The target, a eukaryotic peptidylprolyl isomerase: MSAFVPVPGCATRFRVLNQAPPSAPVVERGDVVVVHAKGVVKETQKTFWSTKDPGQKPFEYTAGVGGVITGWDRGCLGARVGETRELDIPASEGYGAGGFPAWGIPPNGALVFEIEVLSVRGK

The starting nanobody: EVQLVESGGGLVQPGGSLTLSCAASGSISNIILMAWYRQAPGKKRELVAGISRGGNAYYMDSVKGRFTISRDNAKNSVYLQMNSLRAEDTAVYYCTAREPLIDGPSLYAYWGQGTLVTVSS

The predicted pose of the binder on its target:
Amino acid sequence: MSAFVPVPGCATRFRVLNQAPPSAPVVERGDVVVVHAKGVVKETQKTFWSTKDPGQKPFEYTAGVGGVITGWDRGCLGARVGETRELDIPASEGYGAGGFPAWGIPPNGALVFEIEVLSVRGK
Amino acid sequence: EVQLVESGGGLVQPGGSLTLSCAASGSISNIILMAWYRQAPGKKRELVAGISRGGNAYYMDSVKGRFTISRDNAKNSVYLQMNSLRAEDTAVYYCTAREPLIDGPSLYAYWGQGTLVTVSS
């Protein structure tokens, strides 16, 4: 089993759940990335968001530019297309002391994200 | 709902230093990330440094070791200490503050009007 390792410069840690081919494109800063993702509140184990729920679709974002929470944004850099990684995101790199009540994320809620990289546009 | 006021820009010689400041006001309780971006003439806007509410900072490679981002939670402000400035650091610097969006993990961005930094001999 893969052990968790720190994301460079972050308190967020990750592990690889499913490896990608070594020739697959790599997520780099500025890339437009499409993923499947599932988010879970670590302390309660409740799923707060999933792209695989009915009516949902893969999620698209620009990597490494601050467009998503820090643990995710930094934690997906270096992943290859086809990789699934699990991110263990402390609240300081997630939604912080305020949480995100609309999603059921409590104050200081830590997050676990399972993220499958589906594509990087133009790679 | 969120206003951002940058200050501290100006003309400085290569090797010099500046401190940029950004004060946030308004409906700021949901802000989870503040950052500095810059845009040089003819270039795309790029992330320079960011800092989470919890104090974790990150930097683009070209500024690591020269720039330091920090925050003062009591004043709802972030600062960018810029040392060892180079001509390529010349740009308009923009402060951002970001809050969660209801429909996904994306963060909505509020932007300041920018402050010009010119590095020239």

The site on the target combined aromatic residues (W49, F59, W72, Y95, F100 and W103), a glycine-rich loop from G64 to I69, and a polar patch formed by T70, R74, S92 and E93. The nanobody's CDR3 lay against the aromatics and the loop, while its CDR2 faced the polar patch. Residues are numbered sequentially along each chain, not by an antibody scheme. All structures and outcomes here were computed, and none was measured in an experiment. Each variant was made from and compared with the template, the best design up to that point.

The first variant combined S106E and L107T in CDR3. S106 had only grazed the target, whereas L107 lay against target G67, V68 and I69 and shared a backbone hydrogen bond with G67. The modelled interaction became far weaker, and no reliable pose emerged. Threonine may have been too short and polar to cover the loop, although the new charge could also have contributed.

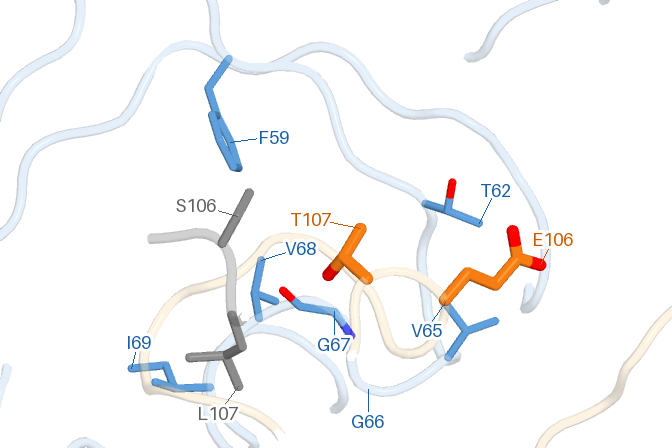
S106E and L107T on the template's pose near target F59 and G67 to I69, with old side chains gray, new ones orange and target residues blue. These views use one predicted model apiece and draw its polar contacts as dashes; some don't hold up in repeat predictions, and the text doesn't count them.

P100S and P105L replaced two CDR3 prolines, the first resting on target Y95 and F100, the second on W49, F59 and W72. The calculation strongly disfavored the pair and left the binding geometry uncertain. Proline rings stack well on aromatic faces and also stiffen a loop, so either role may have been lost.

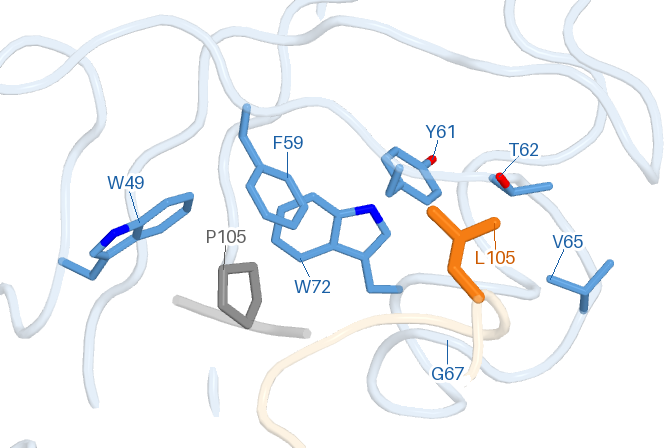
P105L, overlaid on the template's pose, near target W49, F59 and W72.

In CDR1, I32K changed a residue that lay against target Y95. This mutation alone was predicted to impair binding severely. No dependable structure was obtained, but lysine probably brought a charge to a spot better suited to a nonpolar side chain.

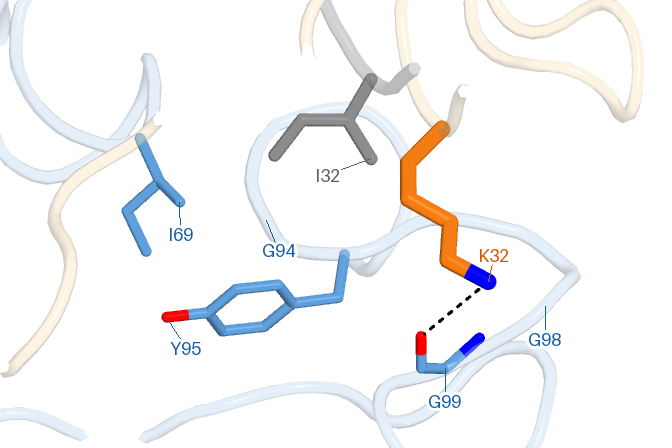
I32K beside target I69, G94 and Y95.

R98G was paired with G104N. Nanobody R98 had leaned on target G66 and hydrogen-bonded to its backbone, while G104 lightly touched W49 and W103. Expected affinity fell sharply, and the nanobody could not be placed with confidence. Removing the arginine presumably cost its hydrogen bond, and asparagine may have crowded the CDR3 loop.

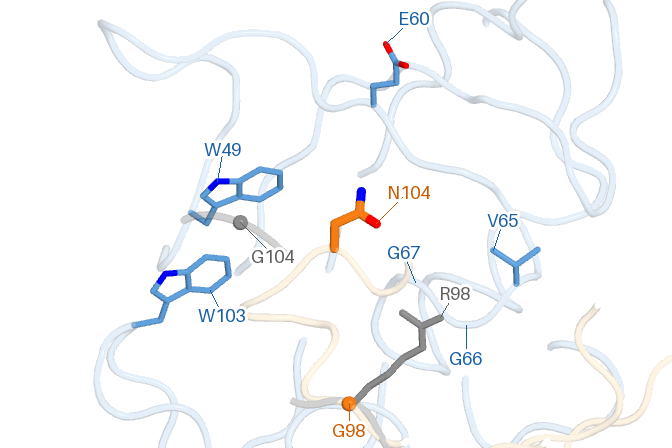
R98G and G104N on the template's pose, with target G66, W49 and W103.

G104L and L107R enlarged the same glycine and put a charge in place of the leucine covering target G67 to I69. This variant was heavily disfavored by the calculation, with no trustworthy pose. Arginine would be a poor partner for valine and isoleucine, but its effect could not be separated from the added bulk at 104.

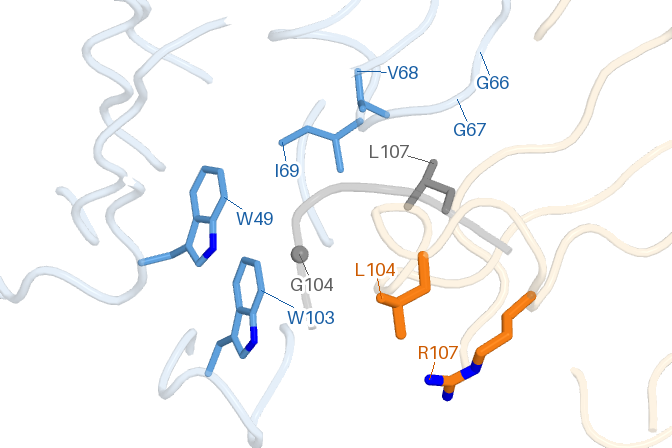
G104L and L107R on the template's pose, with target W49, W103 and G66 to I69.

I102V and D103S altered neighboring CDR3 residues. I102 had hydrogen-bonded through its backbone to target W103, and D103 had only brushed W49 and W103. The pair was predicted to impair binding, and the new contacts were uncertain. The old contacts did not explain the loss, since neither side chain had been closely engaged.

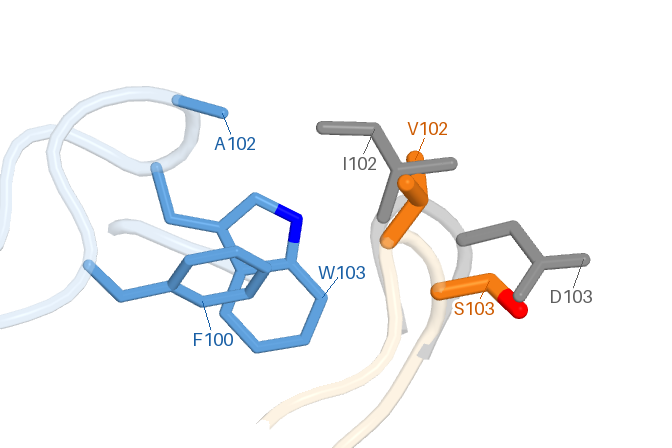
I102V and D103S near target F100, A102 and W103.

R98S and G104D again changed the arginine bonded to target G66 and the glycine near W49 and W103. The modelled interaction weakened greatly, leaving no convincing pose. Serine, like glycine, probably lacked arginine's reach, although position 104 had changed alongside both substitutions.

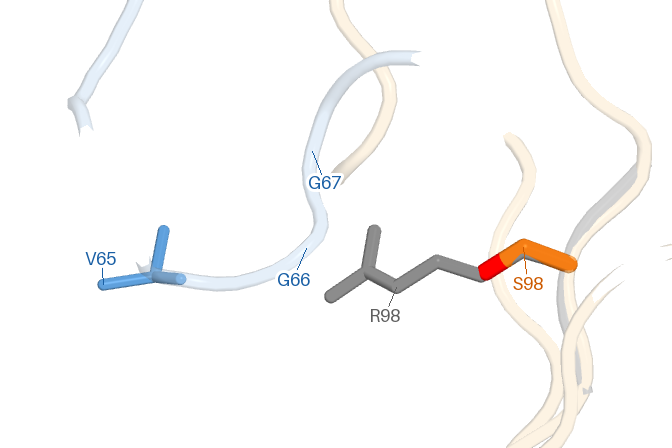
R98S, overlaid on the template's pose, beside target V65, G66 and G67.

I102E placed an acidic side chain on the residue whose backbone had bonded to target W103. The mutation was predicted to improve binding, and this variant became the template. E102 lay against target F100 and W103, and although the earlier bond was gone, the backbone of nanobody G104 gained one to target Y95. No salt bridge appeared, so the benefit may have come from glutamate's unbranched stem fitting along the rings and letting the loop settle.

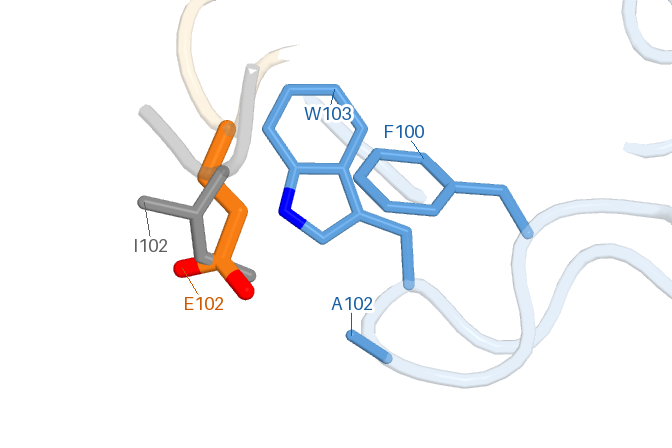
I102E with target F100, A102 and W103.

In CDR2, N56S was combined with Y58Q. In the current template, N56 barely reached target S92 and E93, while Y58 rested on T70 and R74. The calculation favored the pair, and both were carried forward. S56 hydrogen-bonded to E93, and Q58 both lay against R74 and hydrogen-bonded to it. Smaller polar groups seemed to suit this charged patch, though neither mutation was tested alone.

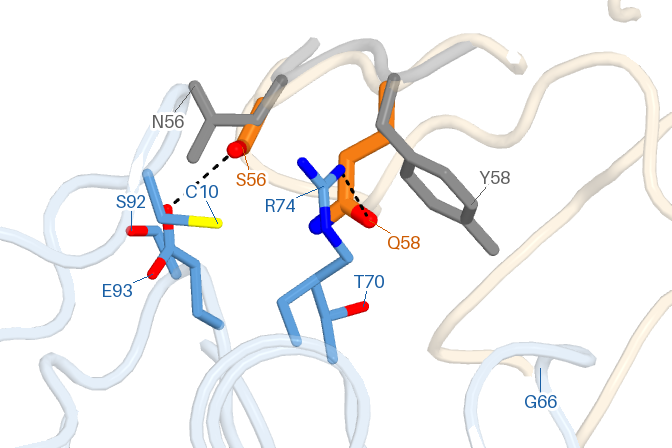
N56S and Y58Q facing target T70, R74, S92 and E93.

Q58D exchanged the glutamine bonded to target R74 for an acid. Predicted binding was essentially unchanged, and the template kept Q58. D58 stayed against R74 and formed a salt bridge with it. The cost of stripping water from the charges may have offset their attraction.

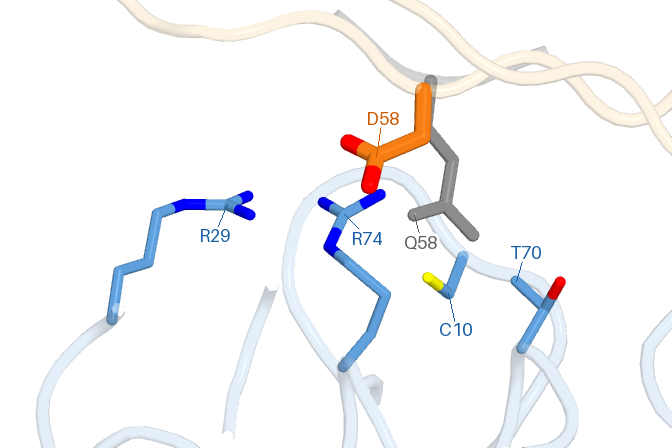
Q58D near target R29, T70 and R74.

S56G removed the hydroxyl that bonded to target E93. This was expected to reduce affinity, so serine was retained. G56 made no lasting contact with the target, suggesting that the hydrogen bond had been useful, although glycine may also have loosened CDR2.

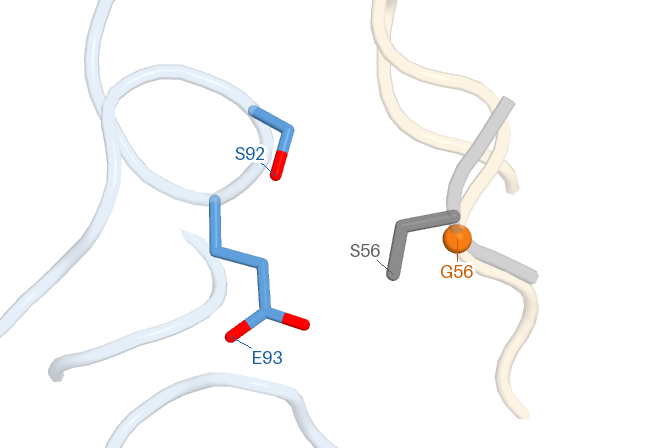
S56G beside target S92 and E93.

L33K and A109S changed a CDR1 leucine that skimmed target G66 and T70 and a CDR3 alanine with no stable contact. The modelled interaction got weaker. Neither new residue engaged the target, and framework residues Y37 and L47 lost, respectively, their hydrogen bond and their packing with target V65. The mutations may therefore have acted indirectly, by shifting how the nanobody sat.

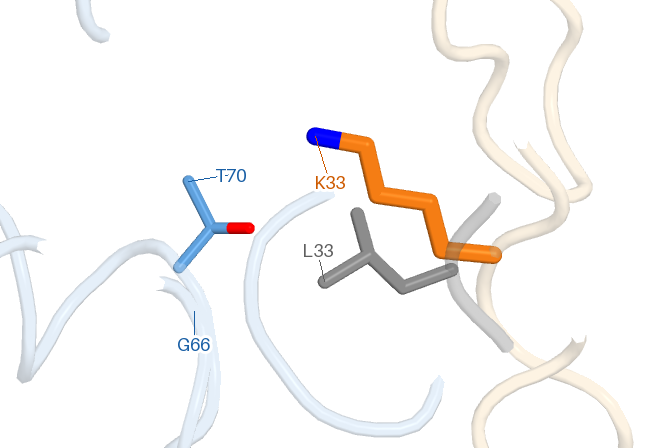
L33K near target G66 and T70.

E102P and L107F replaced the glutamate lying on target F100 and W103 and the leucine on G67 to I69. A large loss of affinity was predicted, with no well-defined complex. Proline could have distorted CDR3, or phenylalanine could have been too bulky for the leucine's place.

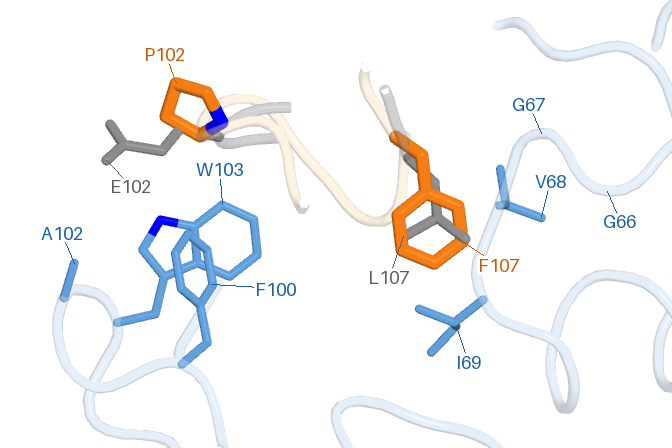
E102P and L107F with target F100, W103 and G66 to I69.

P100V and P105Y returned to the prolines. P100 still rested on target Y95 and F100, while P105 now nestled among W49, F59, V68, I69 and W72, sharing a backbone hydrogen bond with I69. The variant was strongly disfavored by the calculation, and its contacts could not be assigned. As with the earlier proline pair, the loss of a compact, rigid ring was a plausible cause.

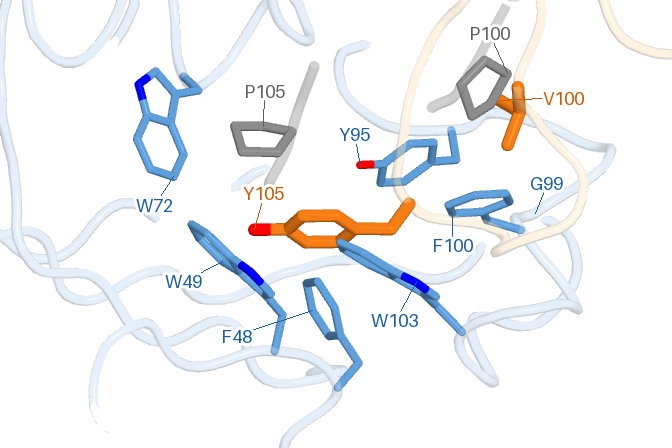
P100V and P105Y on the template's pose, among target W49, W72, Y95 and F100.

A57L enlarged a CDR2 residue that just touched target G9, and L107I moved the branch point of the side chain covering G67 to I69. Together they were predicted to impair binding greatly, and no reliable pose was found. Every replacement of L107 had fared badly, hinting that its exact shape mattered, but each had come with a second mutation.

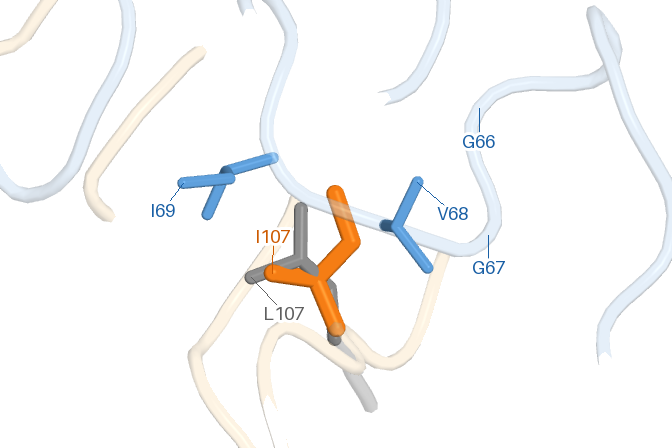
L107I against target G66, G67, V68 and I69.

L33T and S52T introduced threonines where L33 had skimmed target G66 and T70 and where S52 had hydrogen-bonded to the backbone of target S92. The modelled interaction got stronger, and both were kept. T33 only grazed T70, while T52 preserved the bond to S92 and added packing against T70. Its extra methyl group was a likely contributor, although the smaller residue at 33 may also have helped.

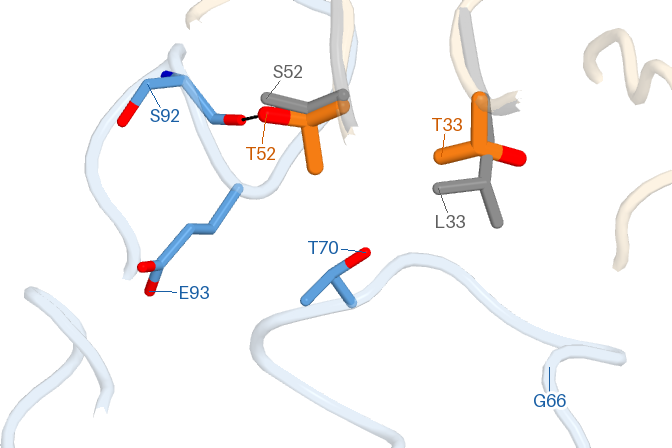
L33T and S52T near target G66, T70 and S92.

The best design overall carried L33T, S52T, N56S, Y58Q and I102E. It was predicted to bind far better than the starting nanobody, and its interface was modelled with confidence.

Its sequence: EVQLVESGGGLVQPGGSLTLSCAASGSISNIITMAWYRQAPGKKRELVAGITRGGSAQYMDSVKGRFTISRDNAKNSVYLQMNSLRAEDTAVYYCTAREPLEDGPSLYAYWGQGTLVTVSS

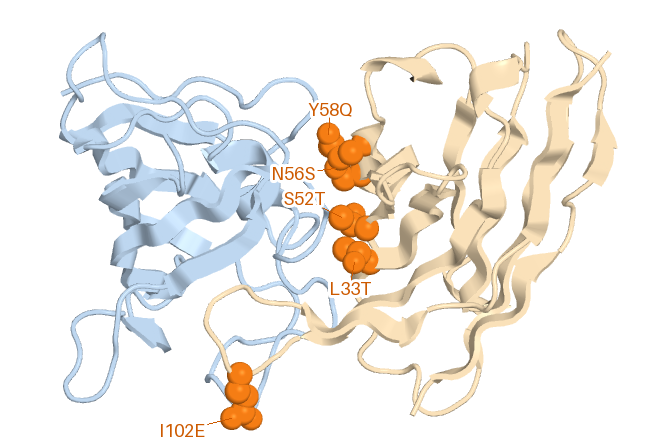
The whole final complex, with the target pale blue, the nanobody pale orange and side chains that differ from the start as orange spheres.

Against this target, the predictions favored close packing on the aromatics and the glycine-rich loop. On the nanobody, that meant nonpolar I32 against target Y95, prolines at 100 and 105 among the rings, and glutamate at 102 along target F100 and W103. Leucine at 107 covered the loop, the long R98 side chain reached the backbone of target G66, and framework Y37 and L47 held target V65. At the polar patch, the predictions favored modestly sized polar residues: threonine at 52, serine at 56, and either glutamine or aspartate at 58 opposite target R74.

They argued most directly against lysine at 32 and glycine at 56. On the less specific evidence of paired mutations, they also argued against lysine at 33 and against replacing R98, P100, G104, P105 or L107.